Edits to a minibinder against thioredoxin

The target is thioredoxin: MSAVIITKDNFQQEVINSDKPVLLDFWAPWCGPCKMVSPIIDEIADEVFTLKVGKINVDEQQELAAEFKVMSIPTLAVVKGGVVVKKSVGAKSKADILDLVAQ

The starting binder is: DDDDEAYFLQFSGSLLYSFEEDLRNGELDPELVRAARRFYDFFKKRGIKSERAERFMRFYERALQ

The predicted pose of the binder on its target:
């Protein structure tokens, strides 16, 4: 399953109403460290079928970034049952991301 | 969508970090240059007096002007 592009228009449906845990990747095209994380996020989206993966471009989705209190990028967030249960700042390895979502 | 001061102030640090990293590596991503100019123009036009904005503007002027 490919990562879903999340916007304010589909956020309720894709994230809040998801019947799976959701991993969110907050990024921007100009963010060098985000480019290191993005292919890892894509791998996880393709491999972990019990997880929904979304990407949020902070240049385009300023309200969503503010709602999650994202102060720097990259930032990963885990949403379960419509509630943010984890938030992690900075680039991470695939193993660390998988550990983050397993909790 | 155009001039959320909070957005520019909050993400100026991440943008500066990426910029410094690219300069250290001897490369400048065109997307980064465009974004840096966008942030610089916003801070300059608005006359923002924040330490964050001033630090970003000084770096930009030193590196790209």

All structures and binding effects described here are computer predictions rather than measurements.

Design 1. The D3V/Q10R/L32V/R34K variant is predicted to be an improved binder over the starting design. On the binder's first helix, Q10 rests against target M71; the longer R10 keeps that contact, reaches V70 and hydrogen-bonds to its backbone. V3 grazes target Q62 and E63, where D3 had no lasting partner. On the second helix, V32 lies against target W30 as L32 did, and position 34 stays out of contact. The new hydrogen bond may help, but no edit can be credited alone. All four carry forward as the template, the best design so far.

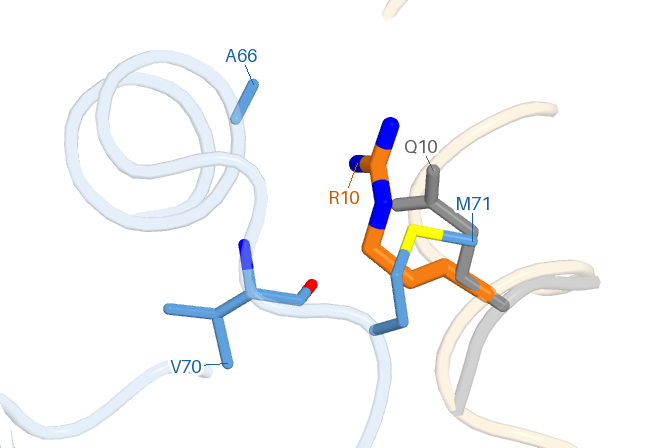
Q10R near target A66, V70 and M71, with the old side chain gray, the new one orange and target residues blue, as in all close-ups. Here and below, any dashes link polar atoms that lie close in one sampled model; the text counts only contacts that most of the models share.

Design 2. One would expect S18V to bind more weakly than the template. Binder S18, on the first helix, hydrogen-bonds to the backbone of target G32. Valine has no hydroxyl and only brushes W30. The binder also loses S14's hydrogen bond to target I73 and the contacts of Y17 with P33 and F11 with M71, although V3 settles closer. A polar side chain probably helps seat this stretch of helix. S18 stays.

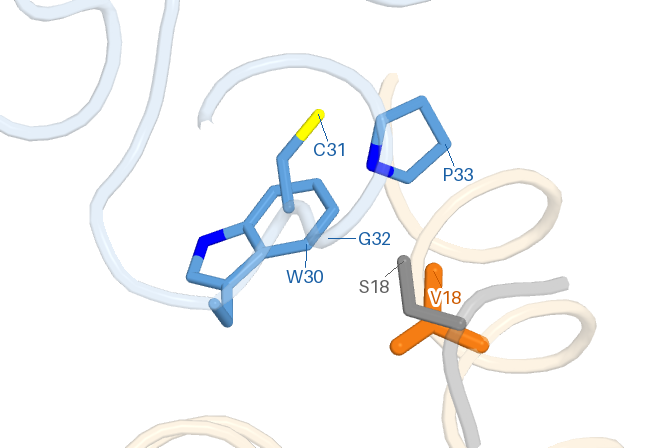
S18V beside target W30, C31, G32 and P33.

Design 3. Consider D4N/S14I/Y17M/R38H: relative to the template, predicted affinity is lowered. I14 touches target W30 and S72 but lacks serine's hydrogen bond to the I73 backbone. M17 gives up the contact that Y17 makes with target P33, and the shorter, mostly neutral H38 loses the salt bridge to D59. N4, like D4, only skims Q62. Binder S18 loses its hydrogen bond too. Any of these losses could matter, and the edits are dropped.

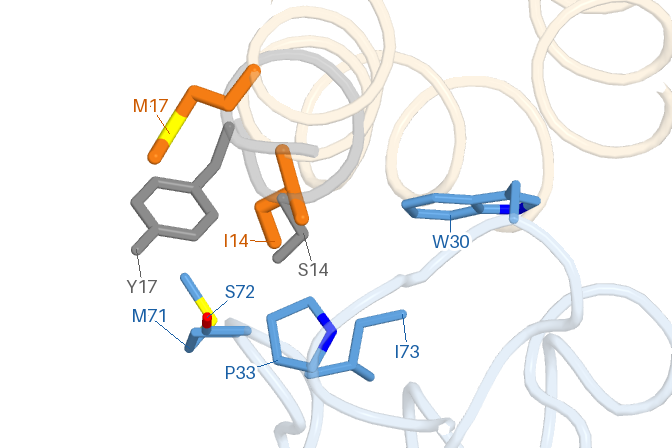
S14I and Y17M with target W30, P33, M71, S72 and I73.

Design 4. The predicted effect of L15W on binding, judged against the template, is a large reduction. Binder L15 sits on the first helix against target W30. With tryptophan there, the complex cannot be modelled reliably, so there are no new contacts to read. A plausible inference is that the space suits leucine and cannot take a bulky double ring.

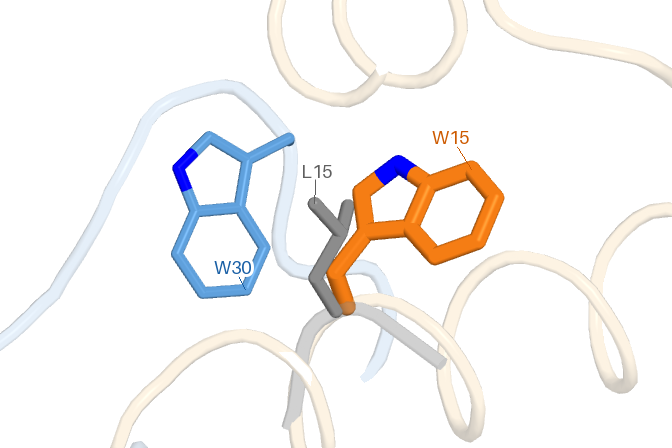
L15W next to target W30.

Design 5. If you make L15V, predicted binding goes down relative to the template. Valine still touches target W30, but binder F11 and S14 lose their hold on I73, and R10 no longer lies against V70. Since both a larger and a smaller side chain do worse, leucine's size and shape seem to set how the helix rests on the target. L15 stays.

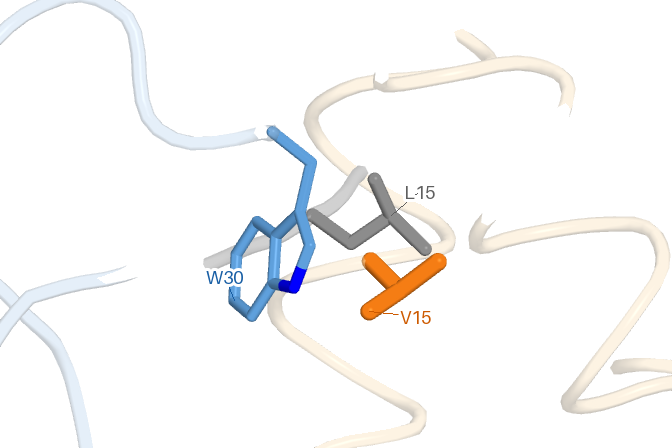
L15V next to target W30.

Design 6. For F11H, the computed verdict is a severely impaired binder compared with the template. Binder F11, on the first helix, fills a largely nonpolar patch formed by target W30, V58, A65 and the stretch from V70 to I73. The histidine variant yields no trustworthy bound structure. Histidine keeps a flat ring, but its nitrogens need hydrogen-bond partners, and burying them here is probably costly.

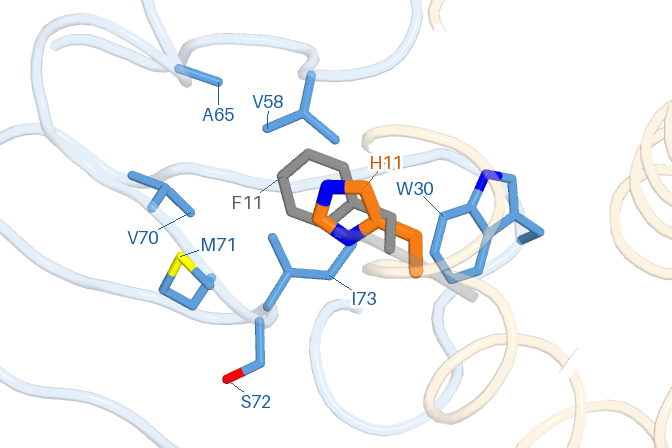
F11H among target W30, V58, A65, V70, M71, S72 and I73.

Design 7. D29L is expected to bind more weakly than the template. D29, in the loop after the binder's first helix, forms a salt bridge with target K35. Leucine is uncharged and makes only glancing contact with that lysine. The lost charge pairing is the likeliest explanation, and D29 stays.

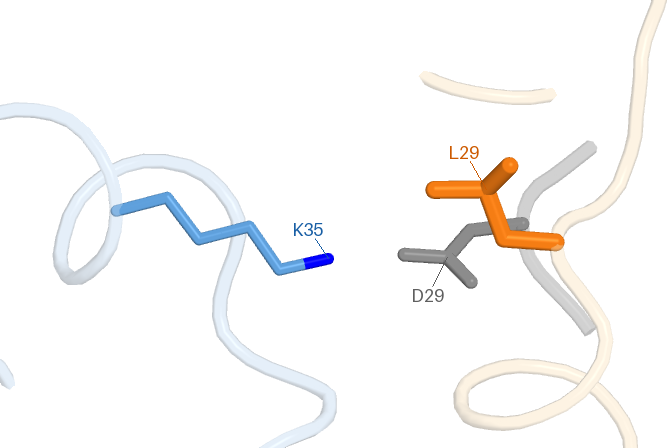
D29L opposite target K35.

Design 8. With E31H, predicted affinity is neither clearly raised nor lowered relative to the template. E31, on the binder's second helix, leans on target P29; histidine does the same and also reaches W30. The negative charge seems dispensable, yet the added contact brings no evident gain. The template keeps E31.

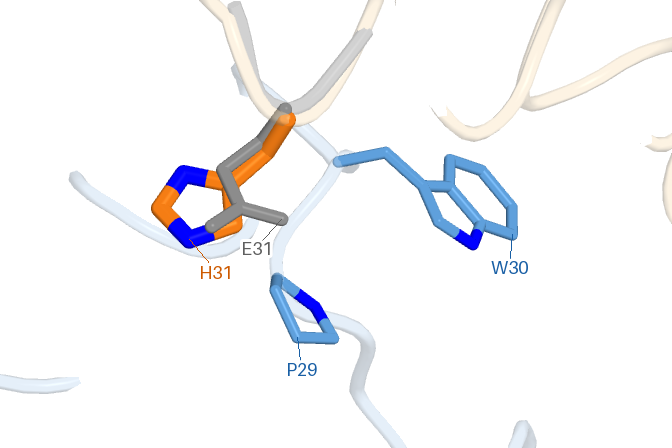
E31H beside target P29 and W30.

Design 9. The modelled effect of F11L, judged against the template, is an improvement. Leucine retains phenylalanine's contacts with target W30, V58 and S72 while giving up A65, V70, M71 and I73. Elsewhere, binder V3 now rests on Q62 and E31 on W30, while R10 eases away from V70. Unlike histidine, leucine is fully nonpolar, and its smaller size may let the helices settle better, though the contacts alone do not establish this. The template now includes L11.

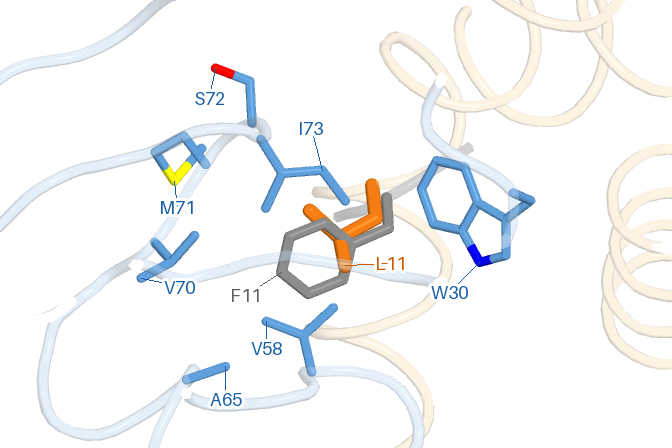
F11L among target W30, V58, A65, V70, M71, S72 and I73.

Design 10. Make S14V, and predicted binding falls far below the template's. Binder S14 touches target W30 and hydrogen-bonds to the I73 backbone. Valine keeps W30 and adds S72, but the hydrogen bond is gone, just as with isoleucine in design 3. A branched, nonpolar side chain probably leaves that backbone without a partner, a cost that extra packing does not repay. S14 stays.

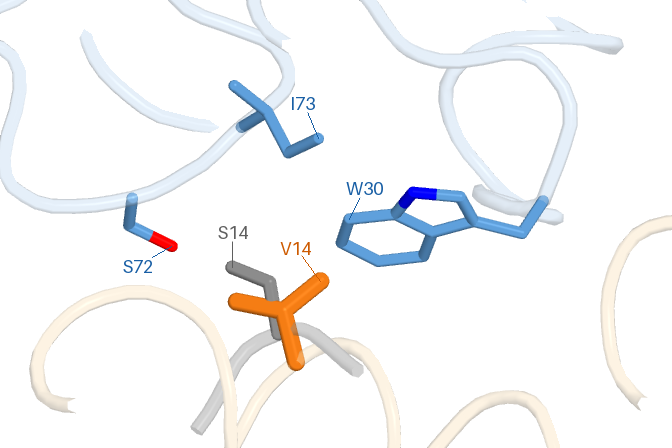
S14V with target W30, S72 and I73.

Design 11. The prediction for V3L/Y7H/L11M/V32H is a much poorer binder than the template. L3 keeps valine's contacts with target Q62 and E63. H7 retains tyrosine's hydrogen bond to D59 but no longer packs against it. M11 spreads onto target V70, M71 and I73, and H32 adds a hydrogen bond to the W30 backbone. Binder E31, meanwhile, comes away from P29 and W30. The interface looks well supplied with contacts, so they do not readily explain a drop this large. None of the edits is kept.

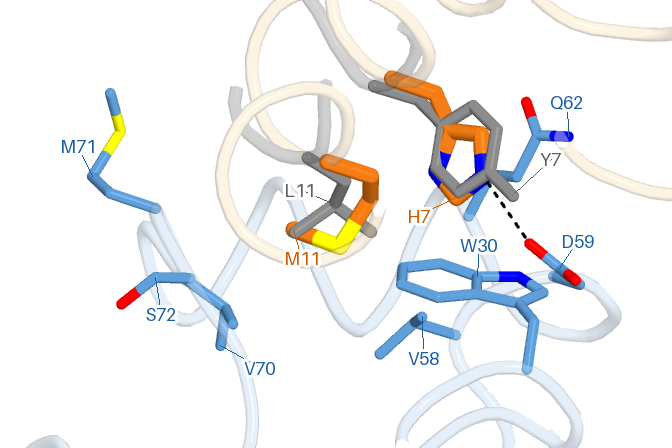
L11M and Y7H with target W30, V58, D59, Q62, V70, M71 and S72.

Design 12. One would expect D4E to bind more tightly than the template. Near the start of the binder's first helix, both aspartate and glutamate only skim target Q62, so the contacts do not account for the gain. Glutamate generally favors helices more than aspartate does, which might steady this end of the binder. E4 joins the template.

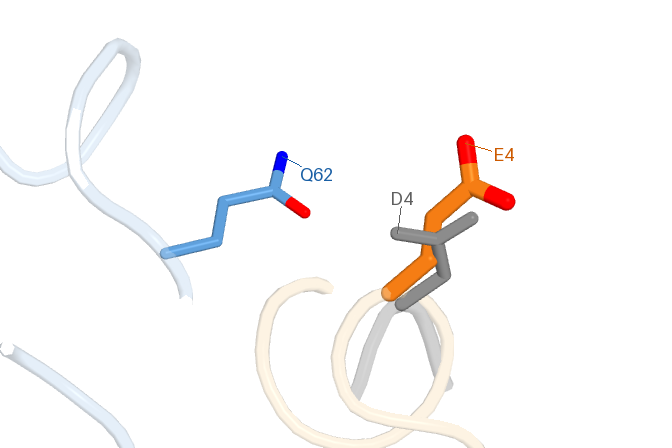
D4E near target Q62.

Design 13. Consider V3F/L15D/Y17F/D29M: predicted affinity is sharply lowered from the template's, and no dependable complex emerges. In the template, these binder positions meet target Q62 and E63, W30, P33 and K35, respectively. L15D puts a charge where nonpolar leucine meets W30, and D29M removes the acid that pairs with K35. Designs 4, 5 and 7 make both edits suspects, but their shares cannot be separated from those of the two phenylalanines.

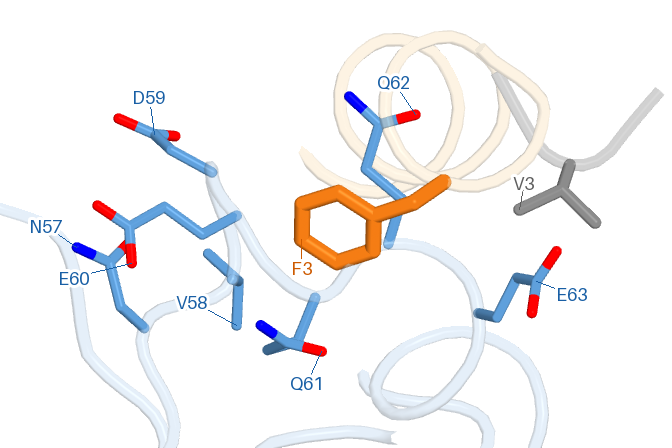
V3F near target D59, Q62 and E63, with the variant laid onto the earlier design's pose.

Design 14. The computed effect of Y7R/R10L/Y17D/R52L, against the template, is a large reduction, and the binding mode is left uncertain. The edits remove the binder's Y7 ring from target V58, D59 and Q62, replace R10 beside M71, and put a short acid where Y17 meets P33. R52, on the third helix, has no regular target partner. Losing both aromatic rings may be what hurts, but this design cannot isolate a cause. The template stands.

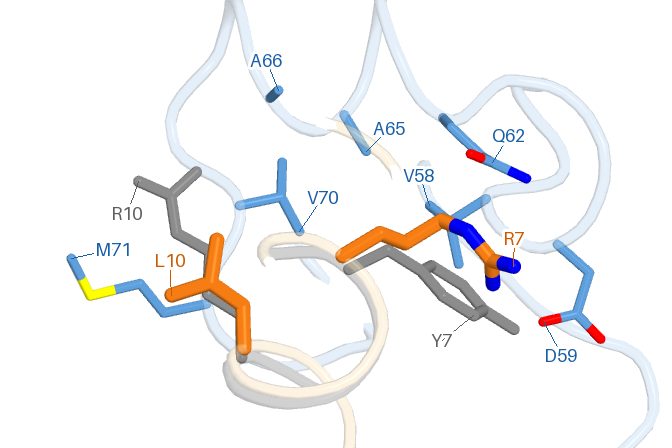
Y7R and R10L near target V58, D59, Q62, V70 and M71.

Design 15. If you make Y7H alone, predicted binding stays about level with the template's. Histidine on the binder's first helix still lies against target V58 and Q62 and hydrogen-bonds to D59, losing only the packing on D59. Either polar ring seems adequate, which suggests that Y7H by itself does not explain design 11. Y7 is retained.

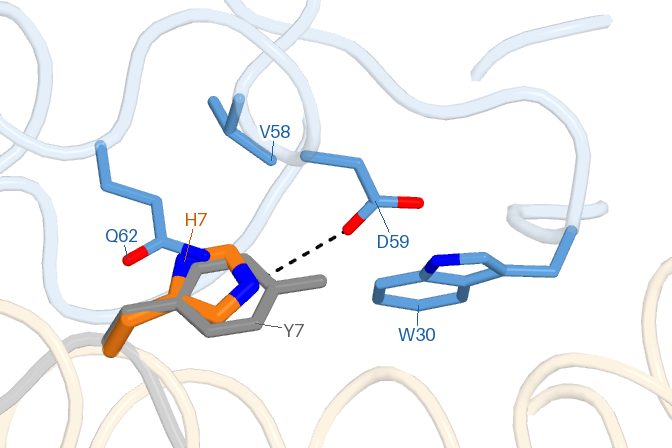
Y7H with target W30, V58, D59 and Q62.

Design 16. The F8Y variant is predicted to be roughly equivalent to the template. Although binder position 8 lies on the first helix among residues that meet the target, neither phenylalanine nor tyrosine makes lasting contact from there. The added hydroxyl apparently has little to offer, and F8 stays.

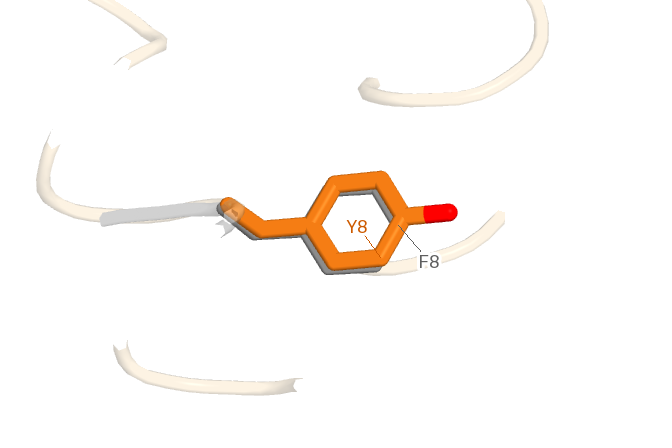
F8Y, with no target residue close enough to be drawn.

Design 17. Y7F/R10F/S18D/Q65R is expected to bind more weakly than the template. F7 keeps tyrosine's packing but, lacking the hydroxyl, loses the hydrogen bond to target D59. F10 rests on M71 as arginine did. Binder S18 in the template hydrogen-bonds to the backbones of both W30 and G32; D18 keeps the G32 bond and touches C31. Binder L11 trades V58 for I73, and terminal position 65 remains out of contact. The missing hydrogen bonds are a reasonable, unproven explanation, and the edits are dropped.

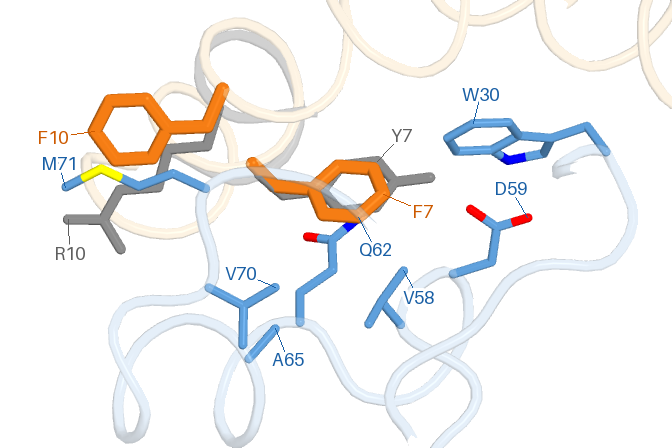
Y7F and R10F with target W30, V58, D59, Q62, V70 and M71.

Design 18. With E4N/L11N/E31W/V32R, predicted affinity drops far below the template's, and no credible pose is found. N11 brings a polar amide to the patch around target W30 and V58, recalling the histidine of design 6. W31 and R32 put much larger side chains where the binder's second helix meets P29 and W30, and N4 undoes the edit of design 12. Buried polarity and crowding could both contribute. Nothing carries forward.

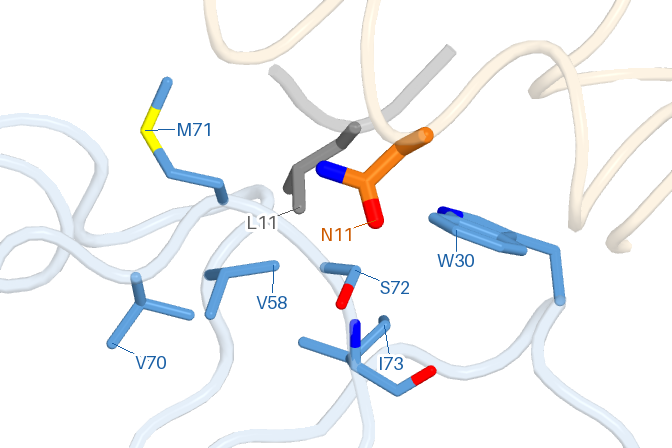
L11N among target W30, V58, V70, M71, S72 and I73.

Design 19. The predicted effect of R52M, judged against the template, is about neutral. On the binder's third helix, neither arginine nor methionine holds a contact with the target, so the charge here seems to matter little. R52 stays.

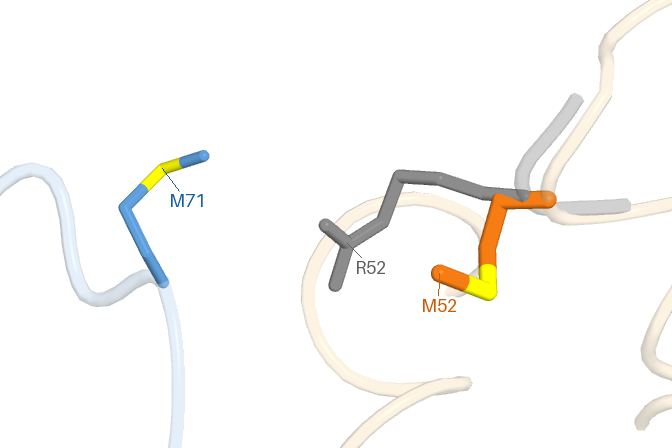
R52M with target M71.

The best design overall is design 12, which carries D3V/D4E/Q10R/F11L/L32V/R34K. It has a confidently modelled interface and is predicted to bind far better than the starting design.

Its sequence is: DDVEEAYFLRLSGSLLYSFEEDLRNGELDPEVVKAARRFYDFFKKRGIKSERAERFMRFYERALQ

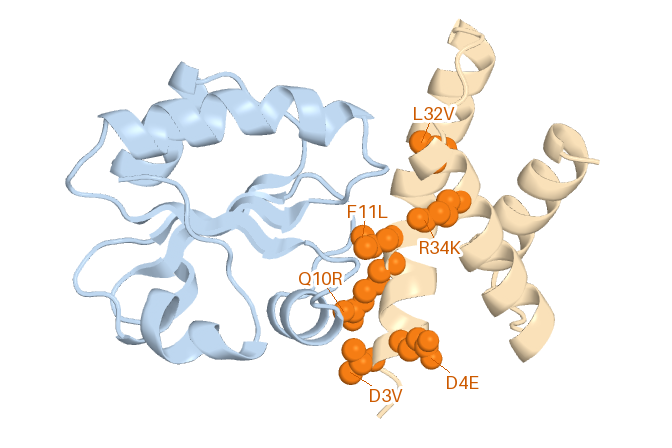
The whole final complex, with the target pale blue, the binder pale orange and side chains that differ from the start as orange spheres.

The predictions favor a binder that surrounds target W30 with well-fitted nonpolar side chains. Binder L11 and L15 supply these from the first helix, supported by V32 and A35 on the second. Leucine does better than phenylalanine at 11, and better than valine or tryptophan at 15. Beside them, the models prefer small hydrogen-bonding residues: S14 for the backbone of target I73, and S18 for those of W30 and G32.

Around that center, the favored binder has a hydrogen-bonding ring at 7, tyrosine or histidine, for target D59, an acid at 29 for K35, and glutamate rather than aspartate at 4. It also sets V3 against Q62 and E63, R10 against M71, Y17 against P33 and R38 against D59, though none of these four is tested alone. Binder positions 8, 31 and 52 tolerate the single edits tried there.

The predictions argue against polar side chains at 11, resizing L15, replacing either serine with a branched nonpolar residue, and removing the charge at 29. They also caution against judging a design by how much it touches: S14V reaches an additional target residue and is predicted to bind far worse, while F11L gives up contacts and is predicted to bind better.